# Designing a nanobody against the chaperone CesT

How does a binder cover exposed hydrocarbon without stranding the polar groups beside it? This site on the Tir chaperone protein CesT from Chromobacterium mixes leucines and a phenylalanine with acidic side chains and an accessible strand backbone. Burying nonpolar surface is generally favorable, but polar groups that lose water need new partners.

Target sequence: MHDLTAFHHCAAELLRHLGFDAPQPAAGQEVVSLTVEQRFTLHLGAIDQDSWFMQADLGDALPSPSAALLERALRGNQIAARPWQPVAALDTEGRLGCWLRLPSHGVDLPMLAAALDALIAAAEDLLGQAEAALPR

Starting nanobody: QVQLVESGGGLVQAGGSLRLSCGASGTTLPPFYMGWYRQASGKQRELVASILGDRISEYADSVKGRFTISRDNAKNTVYLQMNSLKPEDTAVYYCKAKLRRGDDIYEYWGQGTQVTVSS

A model of the two together, with the target as the first chain:
Amino acid sequence: MHDLTAFHHCAAELLRHLGFDAPQPAAGQEVVSLTVEQRFTLHLGAIDQDSWFMQADLGDALPSPSAALLERALRGNQIAARPWQPVAALDTEGRLGCWLRLPSHGVDLPMLAAALDALIAAAEDLLGQAEAALPR
Amino acid sequence: QVQLVESGGGLVQAGGSLRLSCGASGTTLPPFYMGWYRQASGKQRELVASILGDRISEYADSVKGRFTISRDNAKNTVYLQMNSLKPEDTAVYYCKAKLRRGDDIYEYWGQGTQVTVSS
């Protein structure tokens, strides 16, 4: 990834919209991260010149997701009539999360904010389902 | 009449821990943003960590995994737990808050608290 200027600008604009001061990222920084309620981490990152991603990492909150939770996550990946539909997945270490791919151009602030809201909602739904299944 | 007062600074050996506190007084509504900045001698003030409400937080890369920001809205207090401290963390640490009053946003800074990490 050679030119991160557009990514840094859009990420800073999104962070300022949320209410952060959004200091300038380091020149080579490819990922900006946020922590949600000390429960999961959000990552905004550049894939290449044409694509960015948003990802929620649930691995710390859900280190051993149950088979039932994974089946429900897969059922949630069914195509739906929504502008943004995060994809639930396991990484190579078995950490549960969800992610969106975004184009690097033609993306405005309302679009970024809607994508982030959808990602957070998907992550919270998975956490809520896991918490409801715990003995207590 | 909003005032921010930091506490918890001091001298600590490398590898040690400190917990900073910042209390906001003179307001009945919790600030929507609270954060910690630091300024080392001869350098510009830089963001360390910040939190929106009590929900979403941001950290400088140099402190991720070592520092944790948290908040008690009932006391209008923000905390910075600093673990695995390094001499590079030596600085004056400042608290910042943003309040919304009507359509206006007001920013407030504390007086700062010194943190010194010896090697």
């Amino acid at each position: 990834m050679h030119d991160l200027t557009a990514f840094h600008h859009c990420a800073a604009e999104l962070l300022r919209h949320l209410g952060f001061d959004a200091p300038q990222p380091a020149a080579g920084q490819e990922v900006v991260s946020l922590t949600v309620e000390q429960r999961f981490t959000l990552h905004l990152g550049a894939i290449d010149q044409d694509s960015w991603f948003m990802q929620a990492d649930l691995g710390d909150a859900l280190p051993s997701p149950s088979a039932a939770l994974l089946e429900r996550a897969l059922r949630g990946n069914q195509i739906a009539a929504r502008p943004w539909q995060p994809v639930a997945a396991l990484d190579t270490e078995g950490r549960l999360g969800c992610w969106l791919r975004l184009p690097s151009h033609g993306v405005d602030l309302p679009m970024l904010a809607a994508a982030l809201d959808a990602l957070i909602a998907a992550a919270e739904d998975l956490l809520g389902q896991a918490e409801a299944a715990l003995p207590r | 009449q909003v005032q921010l007062v930091e506490s918890g600074g001091g001298l600590v050996q490398a590898g040690g821990s400190l917990r900073l506190s910042c209390g906001a007084s003179g307001t009945t509504l919790p600030p929507f943003y609270m954060g910690w900045y630091r300024q080392a001698s001869g350098k510009q003030r830089e963001l360390v960590a910040s939190i929106l409400g009590d929900r979403i937080s941001e950290y400088a890369d140099s402190v991720k995994g070592r520092f944790t920001i948290s908040r008690d809205n009932a006391k209008n207090t923000v905390y910075l737990q600093m673990n695995s401290l390094k001499p590079e963390d030596t600085a004056v640490y400042y608290c910042k808050a943003k309040l919304r009053r009507g359509d206006d946003i007001y920013e407030y800074w504390g007086q700062g608290t010194q943190v010194t990490v010896s090697s």

All structures and binding effects here are computed estimates, and none has been tested by experiment. Residues are numbered sequentially along each chain, without an antibody numbering scheme.

At the start, the binder's CDR2 loop lies against target F20 and L34 and pairs with the backbone of T35 and E37. Binder Y33, Y37, K96 and K98 surround target D21. Each round mutates the parent, meaning the best design so far.

## Round 1: L52S and S57G

Predicted affinity falls far below the parent's. In the parent's CDR2, L52 rests on target L18, G19 and F20, while S57 hydrogen-bonds to target T35. The variant cannot be placed reliably, but lost nonpolar surface and a looser backbone are plausible costs.

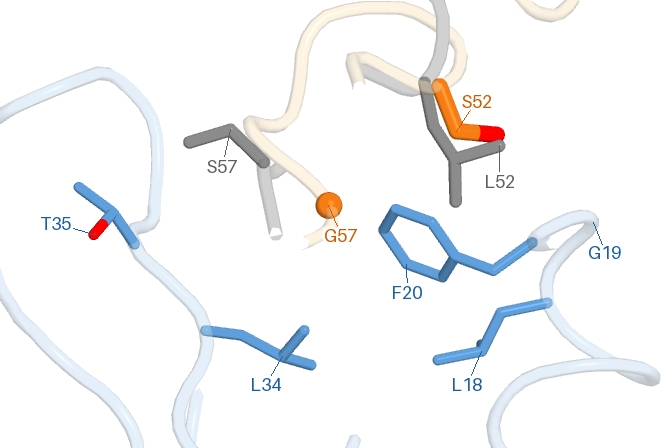
L52S and S57G overlaid on the parent's pose near target F20 and T35, with old side chains gray, new ones orange and target residues blue. These views use one predicted model apiece and draw its polar contacts as dashes; a bond that most other predictions lack is treated as absent in the text.

## Round 2: I56H and K98H

The calculations predict much weaker binding. Binder I56 normally touches target F20 and L34, and K98 in CDR3 forms a salt bridge with target D21. No dependable complex emerges. Histidine, polar yet mostly uncharged, may suit neither job.

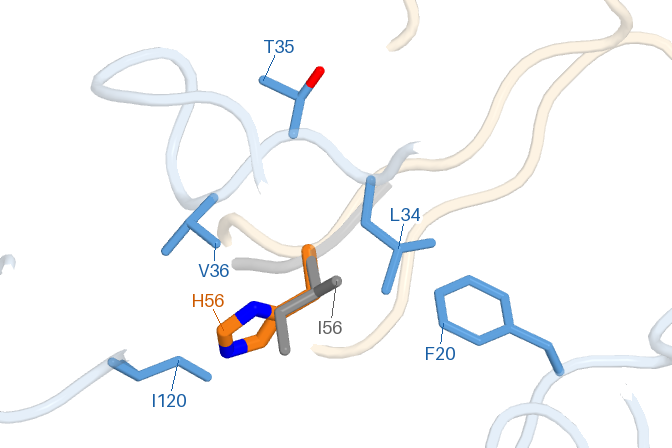
I56H on the parent's pose, near target F20, L34 and V36.

## Round 3: R55Q and E58D

The bottom line is poorer predicted binding. In the parent's CDR2, R55 forms salt bridges with target E37 and E124, and E58 lies against target F20 and L34. Glutamine removes a charge and aspartate shortens the reach; either could matter, though the new contacts are uncertain.

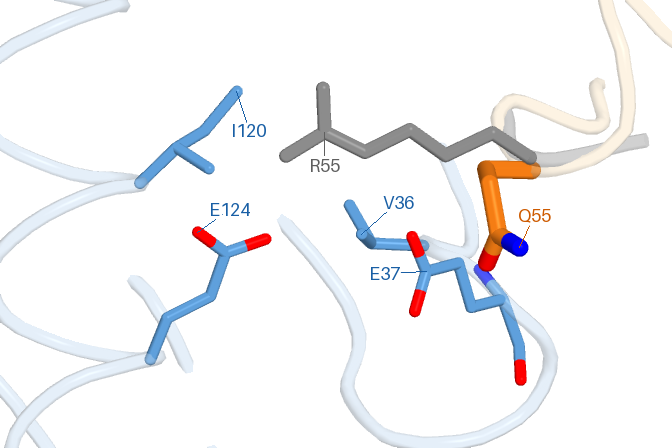
R55Q on the parent's pose, beside target E37 and E124.

## Round 4: Y33K and L52R

With these installed, the nanobody is expected to be a far inferior binder. Y33K removes a CDR1 ring that meets target F20 and hydrogen-bonds to D21, while L52R adds charge beside the same loop. Without a trustworthy structure, neither mutation can be singled out.

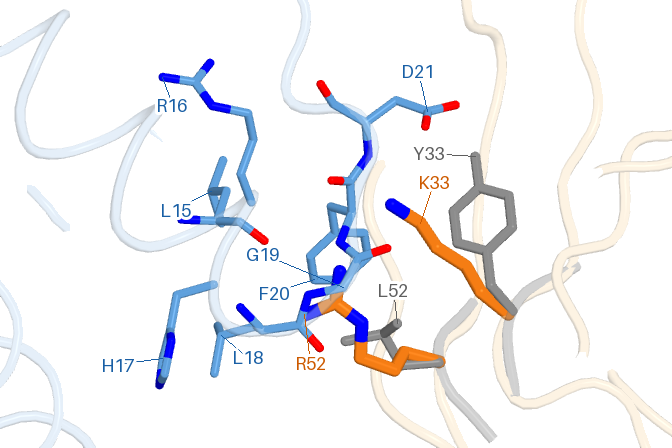
Y33K and L52R on the parent's pose, along target L18 through D21.

## Round 5: I56M and K96R

The predicted binding outlook is strongly negative. Both mutations look conservative, but they reshape the binder's contact with target F20 and L34 and its CDR3 salt bridge to D21. The variant's placement is unresolved, so contacts do not explain the size of the loss.

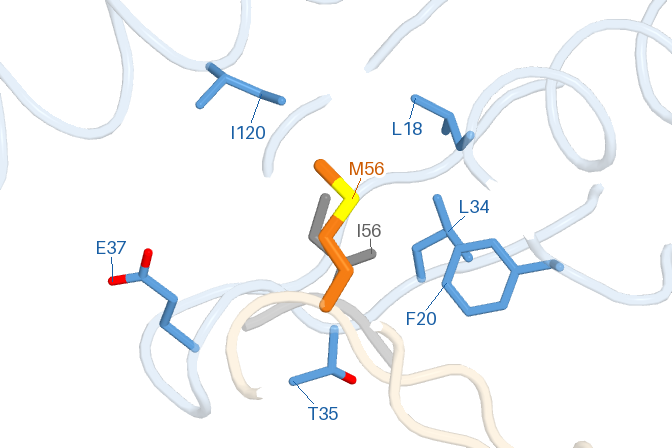
I56M among target L18, F20 and L34.

## Round 6: F32M and Y33E

Modeled affinity drops sharply relative to the parent, and no reliable arrangement is found. Binder F32 only grazes target G19, whereas Y33 engages F20 and D21. Glutamate could repel D21 while giving up the ring's packing, although its effect is not isolated.

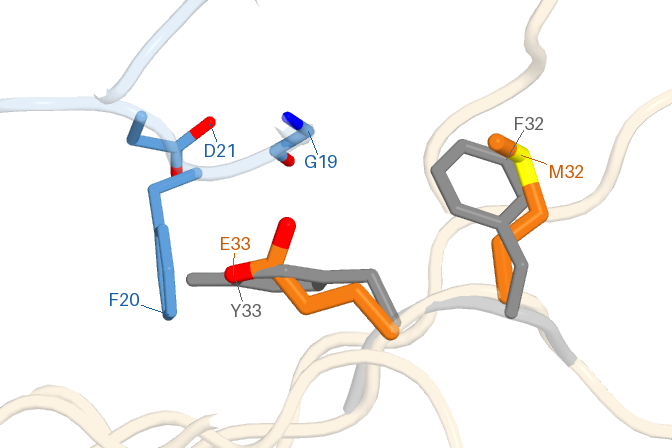
F32M and Y33E on the parent's pose, near target G19, F20 and D21.

## Round 7: S50V and L52Y

This CDR2 pair is computed to weaken binding greatly. Binder S50 just reaches target F20, and L52 already sits against it. Enlarging both may crowd the target loop, though the variant's geometry is too uncertain to confirm this.

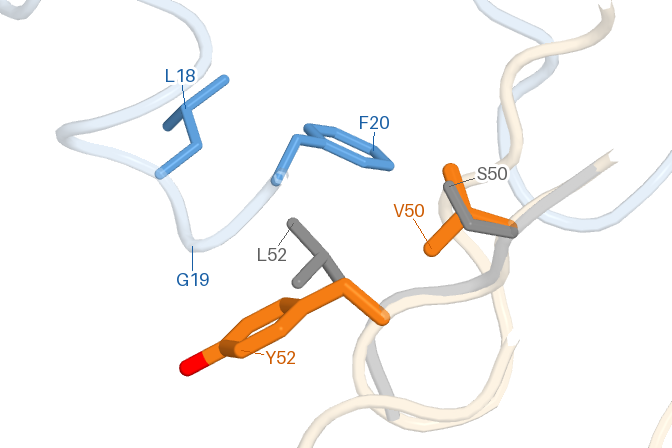
S50V and L52Y on the parent's pose, facing target L18, G19 and F20.

## Round 8: L52W and R55Y

The verdict is much poorer predicted binding, with no well-defined complex. Tryptophan may be too broad for the space binder L52 occupies beside target F20, and tyrosine cannot reproduce R55's salt bridges. The starting design remains the parent.

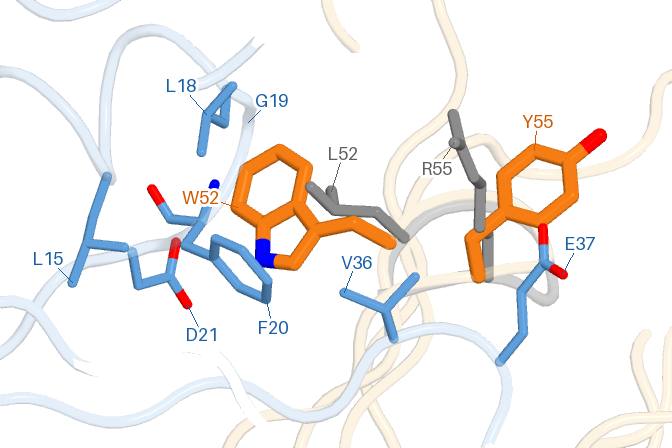
L52W and R55Y on the parent's pose, near target L18, F20 and E37.

## Round 9: Y33V and E58L

Carrying these mutations, the nanobody is predicted to be a better binder. Binder L58 keeps the contacts with target F20 and L34 and adds the helix residue L15. Binder V33 touches target G19, giving up tyrosine's contacts with F20 and D21. Elsewhere, binder L52 leaves G19, and the S57 side chain loses its hydrogen bond to target T35.

Replacing a carboxylate with hydrocarbon on a nonpolar patch probably outweighs these losses, since burying charge is costly, but valine may also contribute. Both mutations carry forward.

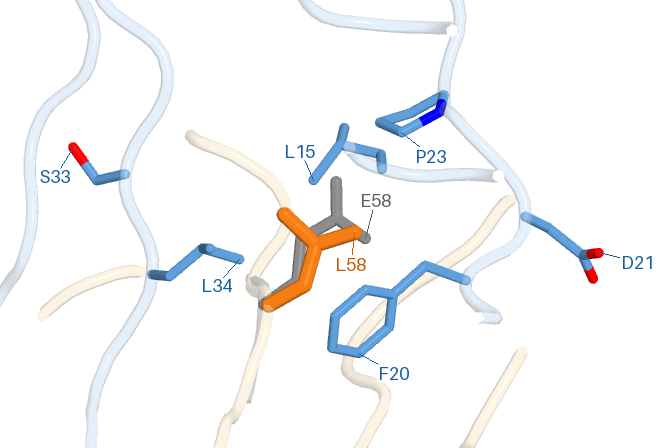
E58L beside target L15, F20 and L34.

## Round 10: V33W and L52F

The computed outlook for binding is very unfavorable. In the new parent, V33 meets target G19 and L52 meets L18 and F20. Larger, rigid rings may not fit around this loop, although no convincing placement is available to check.

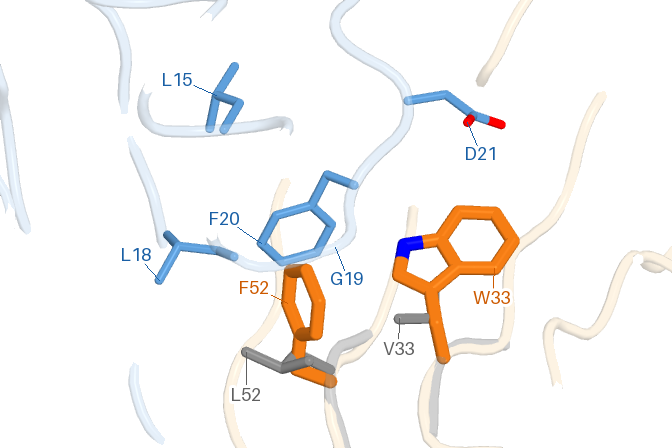
V33W and L52F on the parent's pose, around target L18, G19 and F20.

## Round 11: I51M and R55K

Predicted affinity roughly matches that of the parent, which is retained. Binder M51, like isoleucine, only brushes target F20. Binder K55 keeps the backbone hydrogen bond and packing with target E37 but lacks the salt bridges to E37 and E124, suggesting that those charge pairs add little.

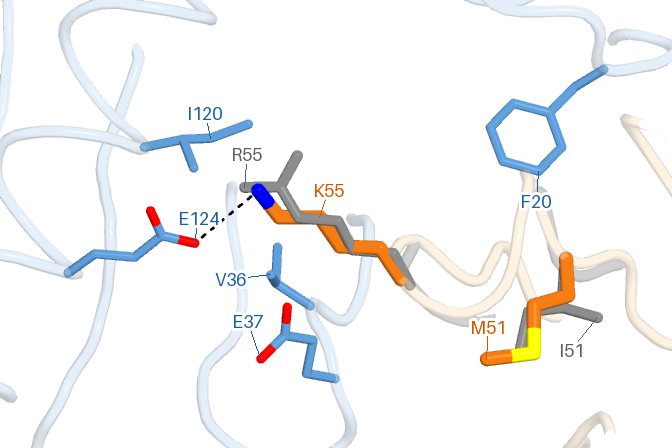
I51M and R55K with target F20, E37 and E124.

## Round 12: L58V and K98N

Modeling predicts far weaker binding and leaves the interface unresolved. Valine has less reach than binder L58 toward target L15, F20 and L34. Asparagine cannot replace K98's salt bridge to target D21 and may miss its hydrogen bond to the G19 backbone.

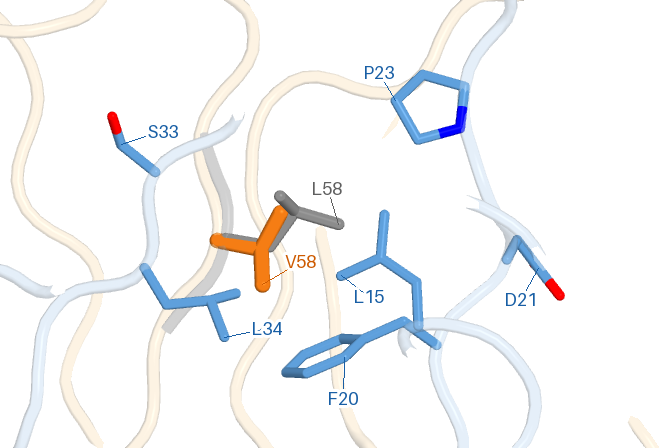
L58V on the parent's pose, facing target L15, F20 and L34.

## Round 13: I56W and S57F

The upshot is much poorer predicted binding. Binder I56 lies against target F20 and L34, while S57 pairs with the T35 backbone. Adjacent bulky rings might disturb this close approach, but the variant's contacts cannot be assigned with confidence.

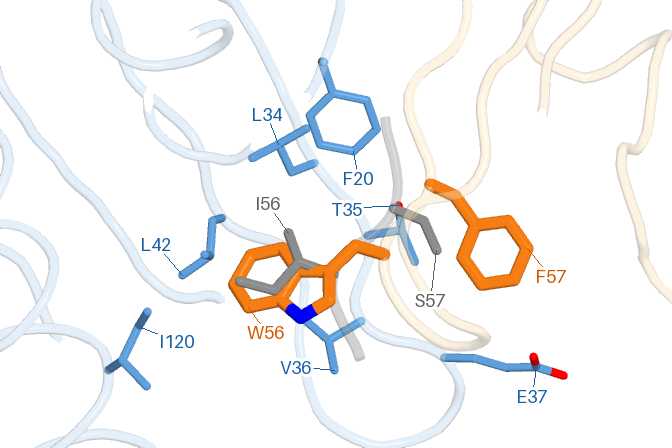
I56W and S57F near target F20, L34 and T35.

## Round 14: L52R and I56L

With this pair in place, the nanobody is expected to be a far superior binder. Binder R52 preserves the packing against target L18 and F20 and adds a hydrogen bond to the L18 backbone. Binder L56 holds F20 and L34 and now reaches L18 too. Binder R55 loses its salt bridge to target E124.

Arginine offers a slender hydrocarbon stem with a hydrogen-bonding tip, and leucine branches farther out than isoleucine. Both plausibly improve the fit around L18, so the credit cannot be divided. L52R also appears in round 4, whose loss may therefore reflect Y33K or the different parent. This variant becomes the parent.

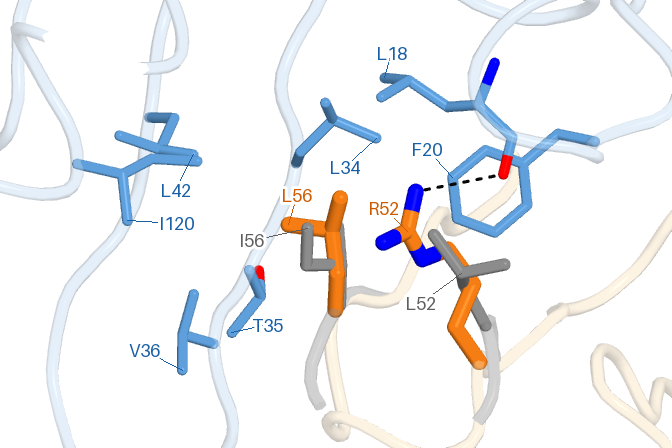
L52R and I56L with target L18, F20 and L34.

## Round 15: R52A and L58N

The binding forecast is strongly negative. Binder A52 still touches target F20 but loses both packing and hydrogen bonding with L18, and N58 no longer reaches L15. Binder L56 shifts from target L34 to V36. New contacts with target E124 and Q38 apparently cannot compensate for reduced coverage of the helix leucines.

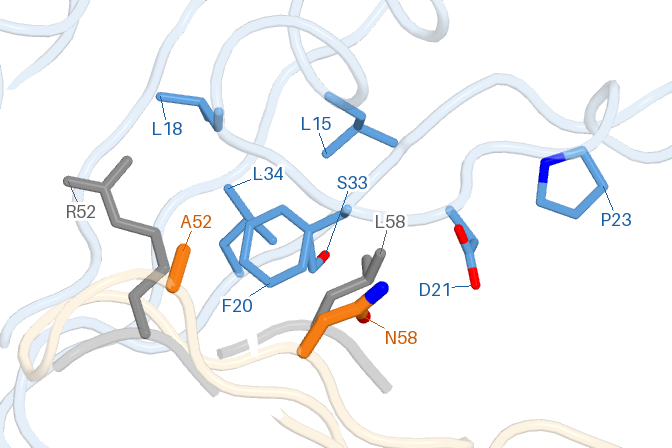
R52A and L58N near target L15, L18 and F20.

## Round 16: I51T and S57F

Computed affinity is greatly decreased relative to the parent. Binder T51 remains marginal to the interface. Binder F57 keeps the backbone pairing and lies against target T35, E37 and Q38, but lacks the side-chain hydrogen bond to T35 that serine makes in this parent. Binder L56 also loses target L34, while contacts with E124 and Q38 appear elsewhere. The added contacts may come at the expense of central packing, or threonine may support CDR2 less well.

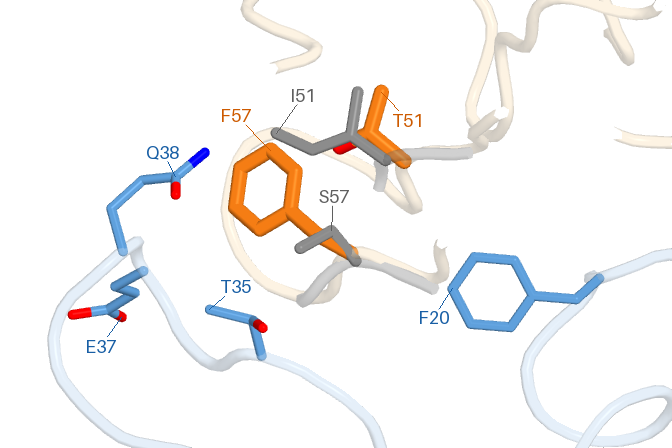
I51T and S57F with target F20, T35, E37 and Q38.

## Round 17: L58Y and D103S

On balance, predicted binding is essentially unaffected. Binder Y58 covers target L15, F20 and L34 as leucine does and adds A22, suggesting room for a ring. Binder position 103, in CDR3, has no persistent target contact before or after. Neither mutation is kept.

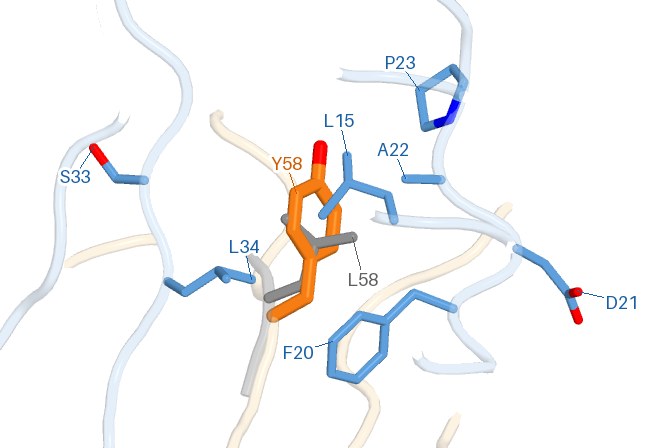
L58Y against target L15, F20, A22 and L34.

## Round 18: V33L and K98N

With these installed, the nanobody is predicted to be an inferior binder. Position 33 trades contact with target G19 for F20, and binder L56 loses L18. Binder N98 scarcely reaches target D21, forfeiting the salt bridge and the hydrogen bond to G19. That is a plausible cost, consistent with rounds 2 and 12, although K98 is never mutated alone.

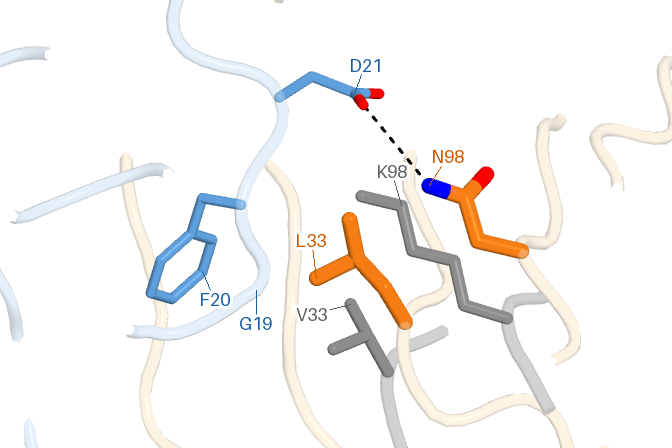
V33L and K98N beside target G19, F20 and D21.

## The final design: Y33V, L52R, I56L and E58L

The best design is the round 14 variant, which includes the round 9 mutations. It is predicted to bind far better than the start, and its interface is modeled with confidence.

Final sequence: QVQLVESGGGLVQAGGSLRLSCGASGTTLPPFVMGWYRQASGKQRELVASIRGDRLSLYADSVKGRFTISRDNAKNTVYLQMNSLKPEDTAVYYCKAKLRRGDDIYEYWGQGTQVTVSS

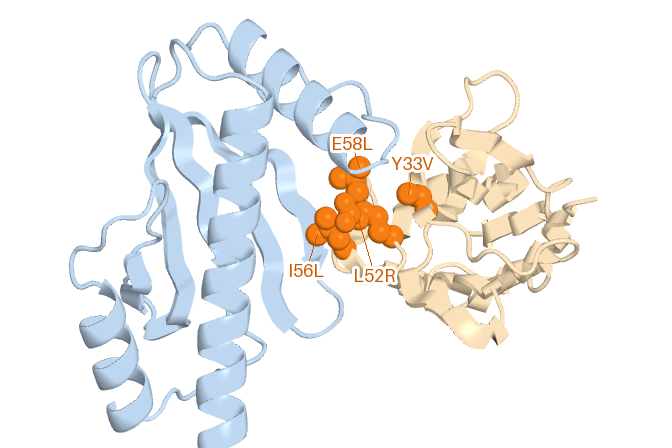
The final complex, with the target pale blue, the binder pale orange and the side chains that differ from the start as orange spheres.

## What this target wants from a binder

The predictions favor a CDR2 that covers target L15, L18, F20 and L34. The preferred combination is arginine at binder position 52, which packs while hydrogen-bonding to the L18 backbone, with leucines at 56 and 58. Tyrosine also appears acceptable at 58, and a compact valine suffices at 33 in CDR1.

Around that patch, the models favor keeping polar partners: binder S57 along the backbone of target T35, and framework Y37 with CDR3 K96 and K98 around target D21. The salt bridges of binder R55 seem more dispensable.

The predictions argue against small or aromatic residues at binder position 52, short side chains at 58, phenylalanine at 57, charge or tryptophan at 33, and replacing K96 or K98. Histidine, methionine and tryptophan at 56 also occur only in variants with weaker predicted binding. Because every mutation is made alongside another, each of these preferences remains an inference.